Substitutions in a minibinder against a CENP-V/GFA domain protein

The target is a CENP-V/GFA domain-containing protein from Alphaproteobacteria, or possibly one domain of it. Its site spans several strands, their neighboring loops and helical segments, including a helix near the C-terminus.

Target sequence: MGRSMPMSGGCVCGAVRFTGTPTKLHMDACHCSICRRWSAGPFLSVNCPDLAVEDESALQTFASSEHAERQFCGTCGSTLFWRMKDGSMIAVSAQAFDDASRLPLEIEIFVDEKPATYEFANATVKMTGAEVMAAFAGSTANG

Starting binder, 85 residues: SDGLLPAQRMMAELERARAEGDVEALAYVKEQADVPLYMILDYNEVKLEDARREIRRGPTEQLLRDEREHERLIKMVLRFIRAVQ

This is the structural model for those sequences.
């Protein structure tokens, strides 16, 4: 049984409608330059492994990298999904849900790539790109 | 730094839970190691291709170090992703 109920959402023009069940009840912000160019601001998202799109005919896909894709509405341009090509992760734009108020912002990454021109007022866990990368580079002294 | 504690905790918990066969803890780490982890993969794959294009125009010691570091981080993140699936 899921921890949250499925949520519905869509693009601005309504050509793409979807449902998805967030795996957690808060969203993340990515401030890296790639995400900011794609979403015209930090990409605010949550994992929904059960994403179901009602009609994919307007959905467009850009192959972001070897393993990842970015999807958007081809009619209105709404940023919608970042996903692994193999389906192991599907990050849904938290702002595309009909009720975006259910997902408070708690984590920000790549804050060293965030322009100084804005700040979120929320109390968040903030990580630079180097801090995130160092955690996965491994610590040889980890006990 | 203090900003690394949550991510370091996730990696340490993954290592412990795997070593002990703790299925519940593995599921929990998988749920917490979420979009941020996968964004590291995409970021480094984009940067790796950028570095490779510059190397084809003229290799430097710095560009070659950058390429190796991006490759290393991609391999590490893929290993983690496969371990939690």
């Amino acid at each position: 049984m899921g921890r949250s109920m499925p949520m519905s959402g869509g693009c601005v023009c309504g050509a793409v409608r979807f449902t998805g069940t967030p795996t957690k009840l808060h969203m993340d912000a990515c401030h890296c330059s790639i995400c900011r160019r794609w979403s015209a601001g930090p990409f605010l998202s949550v994992n929904c492994p059960d994403l179901a799109v009602e009609d994919e005919s307007a959905l467009q896909t850009f192959a972001s990298s070897e393993h990842a894709e970015r999807q958007f509405c081809g009619t209105c341009g709404s940023t919608l999904f970042w996903r692994m090509k193999d389906g192991s992760m599907i990050a849904v734009s938290a702002q595309a849900f009909d009720d975006a108020s259910r997902l408070p912002l708690e984590i920000e990454i790549f804050v060293d790539e965030k322009p100084a021109t804005y700040e979120f007022a929320n109390a968040t866990v903030k990580m630079t790109g180097a801090e995130v990368m160092a955690a996965f580079a491994g610590s040889t002294a980890n006990g | 730094s203090d900003g690394l504690l949550p991510a370091q905790r996730m990696m340490a918990e993954l290592e412990r839970a795997r070593a002990e066969g703790d299925v519940e803890a593995l599921a929990y780490v998988k749920e917490q190691a979420d979009v941020p982890l996968y964004m590291i993969l995409d970021y480094n794959e984009v940067k790796l291709e950028d570095a490779r294009r510059e190397i084809r125009r003229g290799p430097t010691e710095q560009l070659l170090r950058d390429e190796r570091e991006h490759e290393r981080l991609i391999k590490m993140v893929l290993r983690f992703i496969r371990a939690v699936q």

All structures and binding changes here come from computer predictions, and none has been measured. Each candidate is built on and compared with the baseline, the best design so far. Substitutions always refer to the binder, while three-letter residue names belong to the target unless marked as the binder's.

What happens with M11A and V35W? The methionine in binder helix 1 grazes Ala135, and the valine in helix 2 rests against Asn47 and Ala91.

Prediction: Predicted binding is much stronger, and both substitutions enter the baseline. The alanine fits against Ala135 and Phe136, while the tryptophan covers Asp28, Ala29, Cys30 and Ile109. The broad ring may bury more strand surface and the small alanine may let helix 1 approach, but their effects cannot be separated.

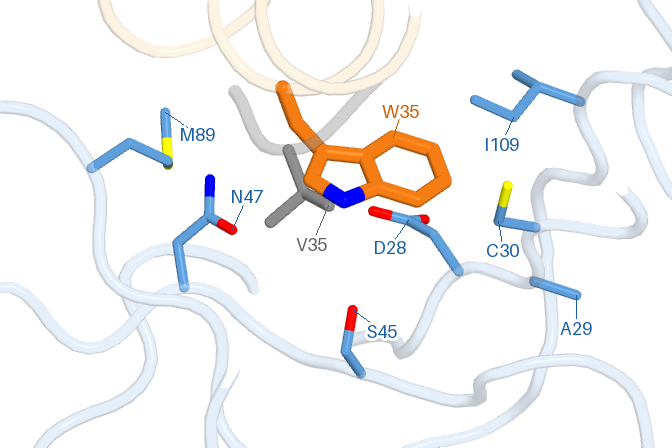
V35W near Asp28, Cys30 and Ile109, with the old side chain gray, the new one orange and target residues blue. Here and below, any dashes link polar atoms that lie close in one sampled model; the description keeps to bonds found in a majority of the models.

How do L14V and K47Y fare, given that the leucine contacts Phe136 and the lysine hydrogen-bonds to Ser33?

Prediction: The pair weakens predicted binding. Tyrosine keeps the Ser33 bond and adds Ile34, but valine only brushes Ala135. Lost hydrophobic contact with Phe136 is a plausible cause.

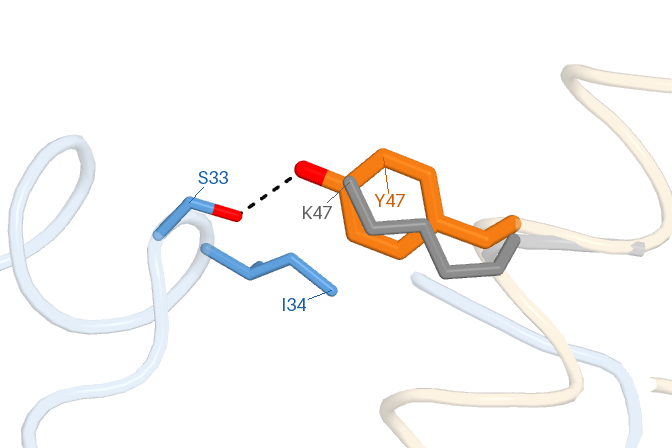
K47Y beside Ser33 and Ile34.

What about D42M, Y43F and E45D in helix 2? The aspartate forms a salt bridge with Arg70 and hydrogen bonds with Ser64, Ser65 and Trp82. The tyrosine bonds to Glu113, and the glutamate to the loop from Ser65 to His67.

Prediction: Predicted binding is much weaker, and the binder shifts. Methionine lies against Cys30, Phe43 and Trp82, phenylalanine meets Phe110, Gly129 and Met133, and the new aspartate bonds to Ser65 and Trp82. The disrupted polar network probably helps position this helix.

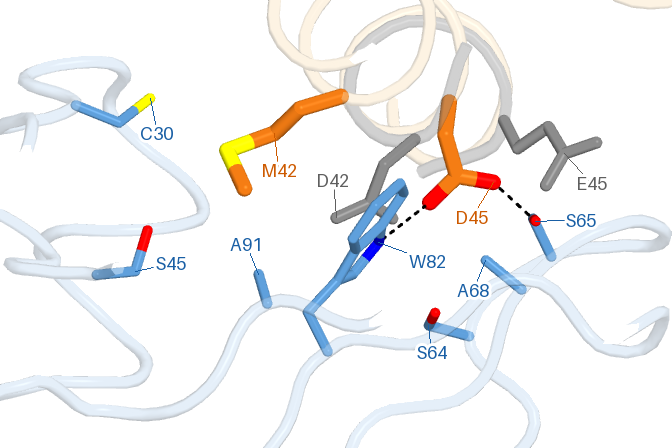
D42M and E45D near Cys30, Ser65 and Trp82, with the old binder overlaid on the new pose.

Do M76E and R79K in helix 3 matter? The methionine touches Met133, and the arginine just reaches Thr140.

Prediction: Predicted binding is about the same, so the baseline stays. Glutamate still touches Met133 and lysine has no steady partner, suggesting a tolerant edge of the interface.

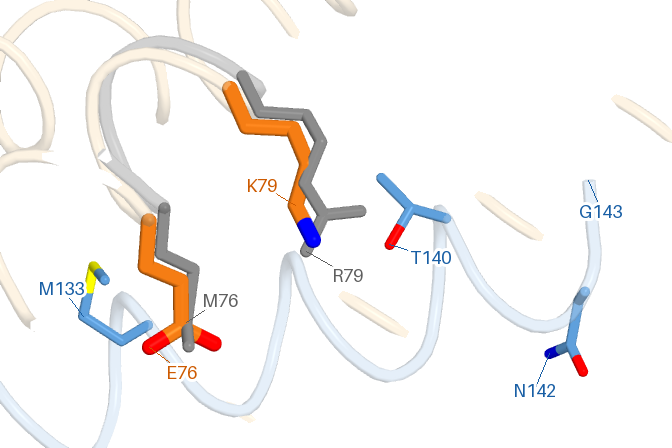
M76E and R79K with Met133 and Thr140.

What follows from M39W and L41K? The methionine sits among Cys30, Trp82 and Ile109, and the leucine lies against His67 and Met84.

Prediction: Binding is predicted to be weaker. Tryptophan adds Cys35 and Phe43 but leaves Ile109, and lysine trades hydrophobic contact for a hydrogen bond to His67. Binder Asp42 and Glu45 also lose contacts, so the added bulk may disturb their fit.

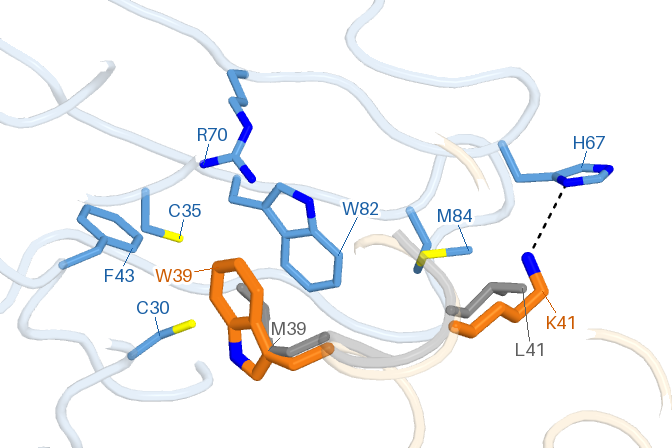
M39W and L41K among Cys30, His67, Trp82 and Met84.

How does the binder respond to M39L, E45R and V46M? The methionine contacts Cys30, Trp82 and Ile109, the glutamate bonds to the Ser65 loop, and the valine touches Ile34.

Prediction: Predicted binding is far weaker, and the binder cannot be placed reliably enough to read contacts. Reversing the charge at position 45 may break its loop bonds, though any of the three could contribute.

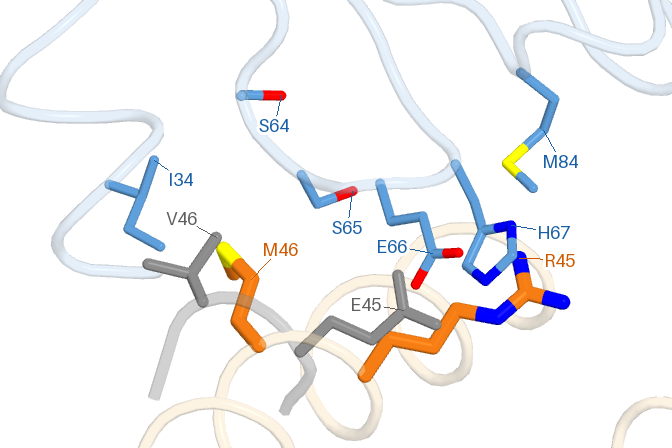
E45R and V46M with Ile34, Ser65, Glu66 and His67.

What do L37F, Y43V and L73I do? The first leucine touches Phe136 and the second skims Met133. The tyrosine lies on Cys32, Ile34 and Phe110 while bonding to Glu113.

Prediction: Little changes in predicted binding, and the baseline stands. Phenylalanine spans Val132, Met133 and Phe136, isoleucine meets Met133, and valine keeps the tyrosine's partners except Glu113. That bond may be dispensable, or the added packing may offset its loss.

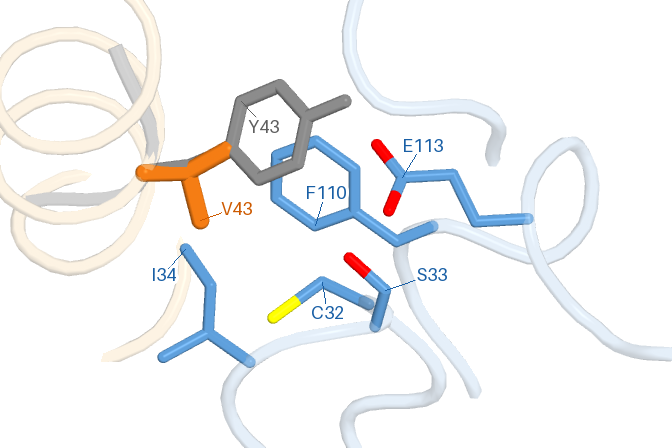
Y43V near Cys32, Ile34, Phe110 and Glu113.

Where do A7S, A33Q and D34R lead? The first alanine contacts Met127 and Val132, the second contacts Phe136, and the aspartate grazes Met89.

Prediction: Predicted binding stays level, and none is kept. Serine moves to Ala135, glutamine retains Phe136, and arginine only brushes Ser88 and Met89. These polar groups appear to find no useful bonding partner.

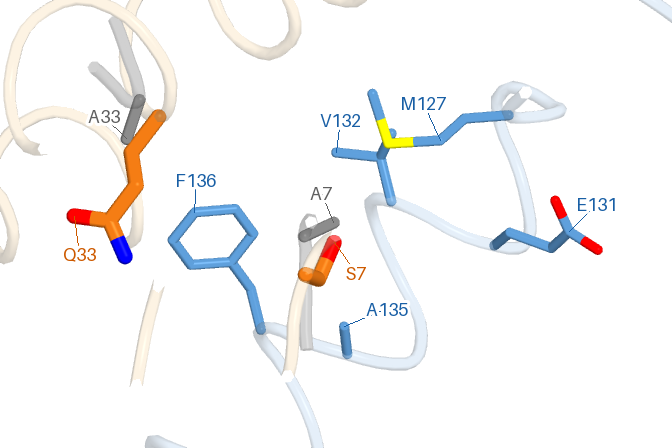
A7S and A33Q near Met127, Val132, Ala135 and Phe136.

What comes of A11V, D34L and F80A? The alanine touches Ala135 and Phe136, the aspartate grazes Met89, and the phenylalanine covers Met133, Phe136, Ala137 and Thr140.

Prediction: This candidate has much stronger predicted binding and becomes the baseline. Valine and leucine keep the same partners, position 80 retains only Phe136, and binder Met10 and Glu31 gain contacts with Phe136 and Thr23, respectively. The helices may settle better, but the contacts do not readily explain so large a gain.

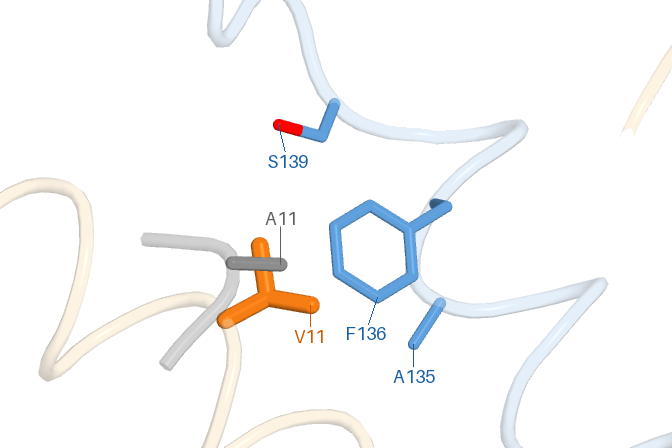
A11V beside Ala135, Phe136 and Ser139.

How do L5E, E31Q and A83P compare? The loop leucine has no steady partner, the glutamate hydrogen-bonds to Thr23 and Asn47, and the alanine skims Ala141 and Asn142.

Prediction: Predicted binding is weaker. Glutamine touches Thr23 and Met89 but has only a backbone bond to Asn47, and the other two new residues make no lasting contact. Binder Ala7 loses its packing, which may matter, and proline may unsettle the end of helix 3.

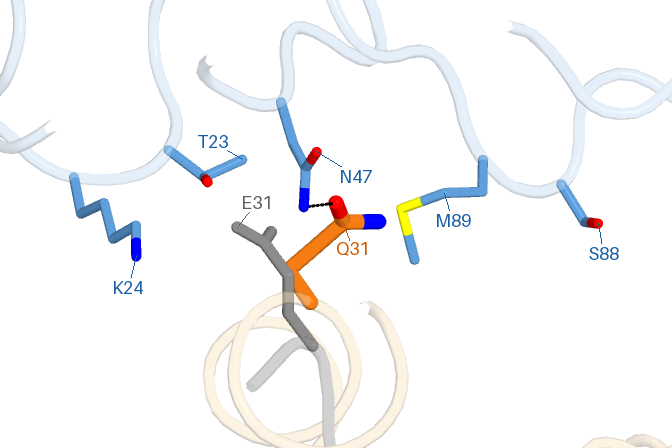
E31Q with Thr23, Asn47 and Met89.

What is the effect of E15Y and L37A, where the glutamate hydrogen-bonds to Ser139 and the leucine rests on Phe136?

Prediction: Together they give weaker predicted binding. Tyrosine touches Ser139 without bonding, and alanine offers Phe136 less hydrophobic surface. Either loss could be responsible.

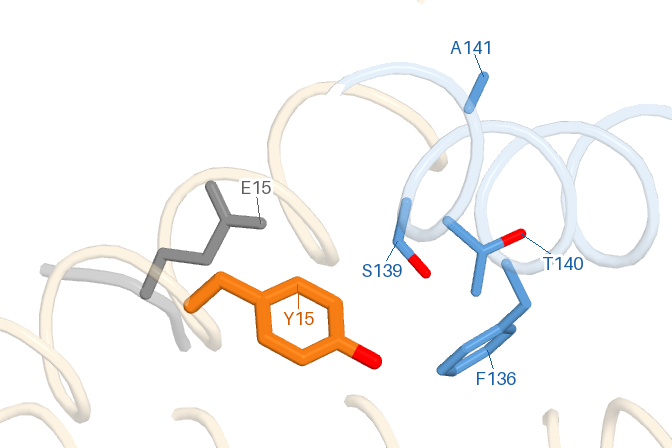
E15Y near Phe136, Ser139 and Thr140.

What happens with P36I and A80F? The proline in helix 2 contacts Ile109 and Val132, and the alanine touches Phe136.

Prediction: Predicted binding is stronger, and both join the baseline. Isoleucine adds Met127, while the restored phenylalanine regains Met133, Ala137 and Thr140. Both plausibly bury more hydrophobic surface, and replacing proline may also steady the helix.

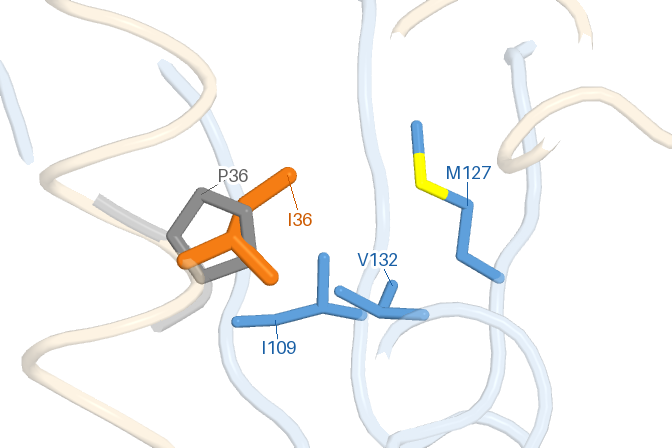
P36I among Ile109, Met127 and Val132.

Do V11A and E31D make a difference? The valine lies against Ala135 and Phe136, and the glutamate bonds to Thr23 and touches Asn47.

Prediction: Predicted binding is essentially unchanged, and neither is adopted. Alanine gives up Phe136, while aspartate bonds to both Thr23 and Asn47, so a loss and a gain may cancel.

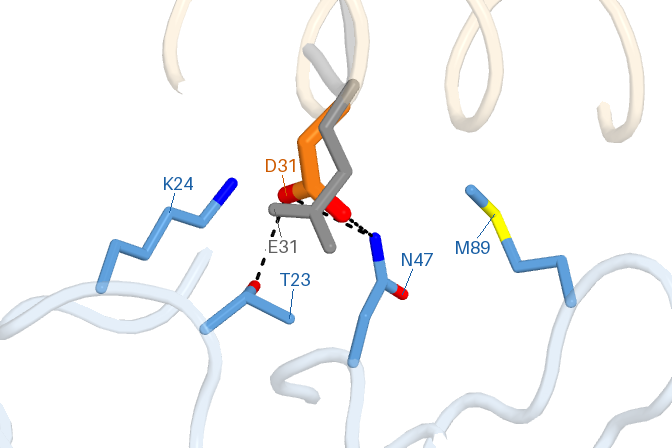
E31D beside Thr23 and Asn47.

What about E31Y and W35Y? The glutamate contacts Thr23 and Asn47, and the tryptophan now covers Asp28, Met89 and Ile109.

Prediction: The baseline stays, as predicted binding is similar. Binder Tyr31 touches Thr23, Asn47 and Met89. Binder Tyr35 leaves Ile109 but adds Asn47, Trp82, Ala91 and a hydrogen bond to Ser45, suggesting that either aromatic ring can serve on these strands.

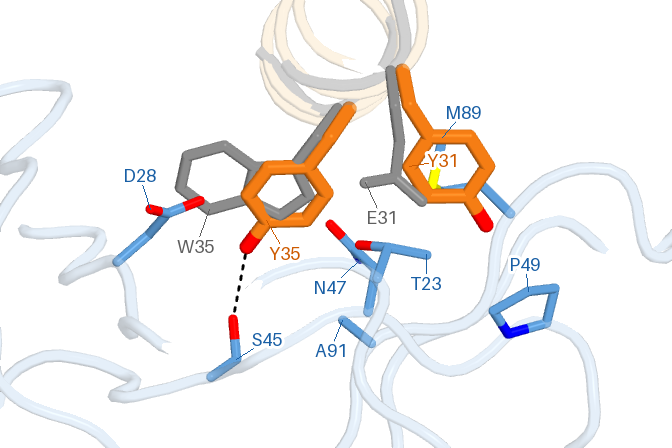
W35Y and E31Y near Thr23, Ser45, Asn47 and Met89.

How do M39K, V46A and V77A fare? The methionine meets Cys30, Trp82 and Ile109, the first valine Ile34 and Ser64, and the second Met133.

Prediction: No clear change in predicted binding results, and none is kept. Lysine retains the methionine's partners despite the like charge of nearby Arg70, perhaps because its long carbon chain packs similarly. Binder Ala46 makes only glancing contact, while binder Ala77 still reaches Met133.

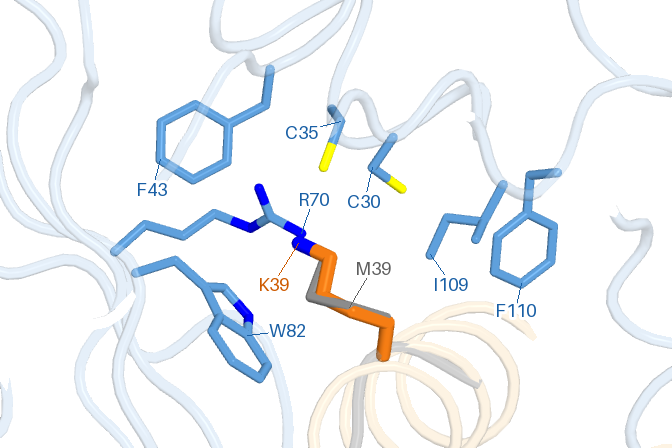
M39K among Cys30, Arg70, Trp82 and Ile109.

What follows from I36L, Y43M and E45K? The isoleucine contacts Ile109, Met127 and Val132, the tyrosine contacts Cys32, Ile34, Phe110 and Glu113, and the glutamate bonds to the Ser65 loop.

Prediction: Predicted binding comes out weaker. Leucine keeps the same partners, and methionine retains only Cys32 and Phe110. Lysine gains a salt bridge with Glu66 but loses the loop hydrogen bonds. An acid can accept bonds from backbone amides, which may be worth more here than pairing opposite charges.

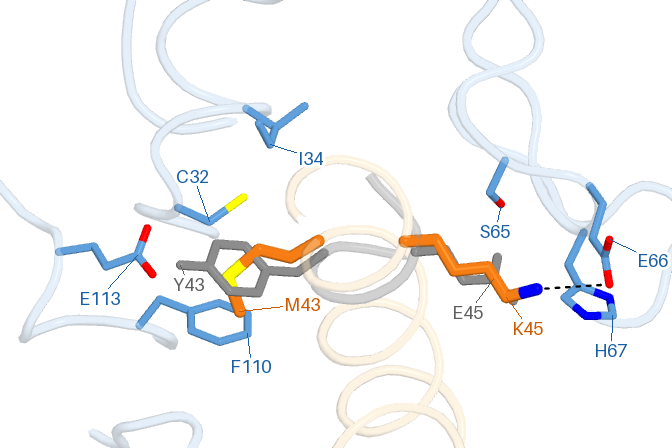
E45K and Y43M with Ser65, Glu66, His67 and Phe110.

Where do A7M, V46I and L73Y lead? The alanine sits against Met127, Glu131 and Val132, the valine touches Ile34 and Ser64, and the leucine skims Met133.

Prediction: They lead to weaker predicted binding. Methionine leaves Glu131 and reaches Ala135 and Phe136, isoleucine keeps the valine's partners, and tyrosine rests on Met133. Binder Met10, Ile40 and Tyr43 lose contacts, so the larger side chains may prop the surfaces apart.

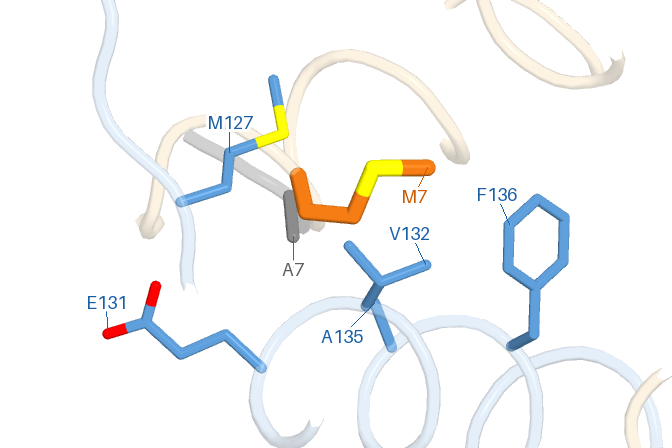
A7M near Met127, Val132, Ala135 and Phe136.

Do Q32H and V77A matter, given that the glutamine touches Ile107 and the valine touches Met133?

Prediction: Predicted binding holds steady, and so does the baseline. Both replacements keep those partners, suggesting that neither contact demands one particular side chain.

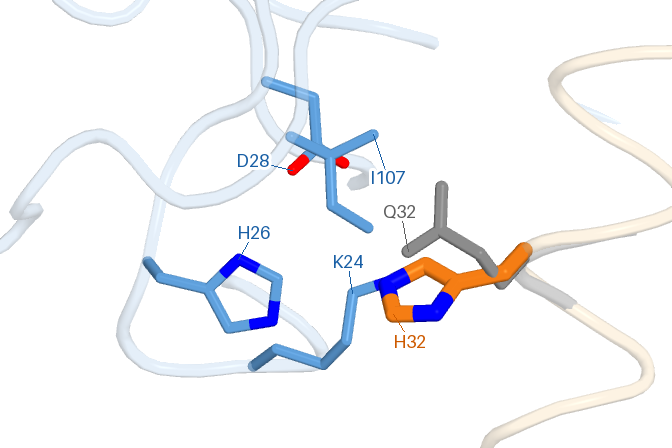
Q32H near His26, Asp28 and Ile107.

What do Y38F and Y43A do? The first tyrosine lies on Trp82, Met84 and Met89 and bonds to Ser88. The second lies on Cys32, Ile34 and Phe110 and bonds to Glu113.

Prediction: Predicted binding is comparable, and neither is adopted. Phenylalanine keeps the ring contacts, and alanine still touches Cys32 and Phe110. Binder Lys47 picks up Ile34 and a salt bridge with Glu113, possibly compensating. Neither hydroxyl appears essential.

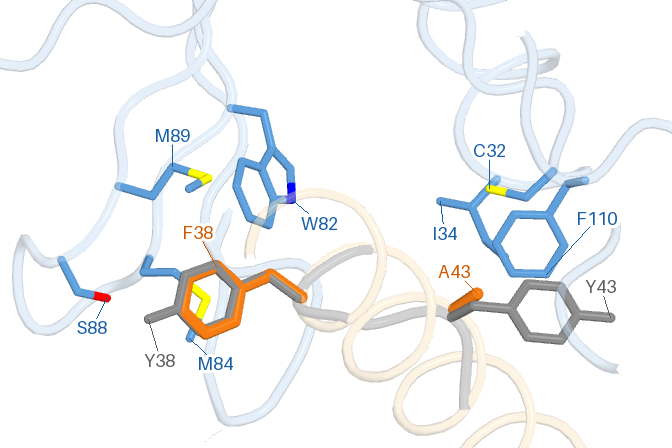
Y38F and Y43A with Cys32, Trp82, Met84, Ser88 and Phe110.

The best design overall is the baseline formed by P36I and A80F. It differs from the start by M11V, D34L, V35W and P36I, and its predicted binding is much stronger.

Final binder: SDGLLPAQRMVAELERARAEGDVEALAYVKEQALWILYMILDYNEVKLEDARREIRRGPTEQLLRDEREHERLIKMVLRFIRAVQ

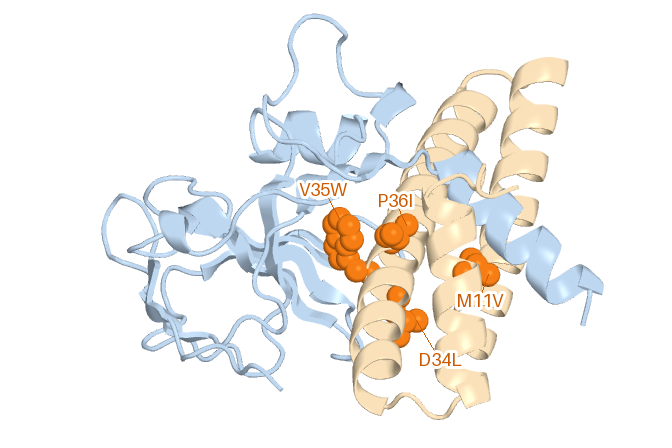
The final complex, with the target pale blue, the binder pale orange and side chains that differ from the start as orange spheres.

The predictions favor a binder whose helix 2 carries the interface with both hydrophobic and acidic side chains. That means aromatic rings at positions 35 and 38 over the target's strands, isoleucine at 36 against Ile109, Met127 and Val132, and sizable hydrophobic residues at 37 and 40. Acids at 42 and 45 engage Arg70 and the Ser65 loop. Every candidate that alters binder Glu45 has weaker predicted binding, although other substitutions always accompany it.

Along the target's C-terminal helix, the predictions favor small residues at binder positions 7 and 11, leucine at 14, glutamate at 15 and probably phenylalanine at 80. Positions 32, 43, 76, 77 and 79 look more forgiving. Because substitutions come in groups, each preference is an inference. The changes to avoid appear to be replacing the two acids at 42 and 45, crowding positions 7 or 39, and trimming the leucines that face Phe136.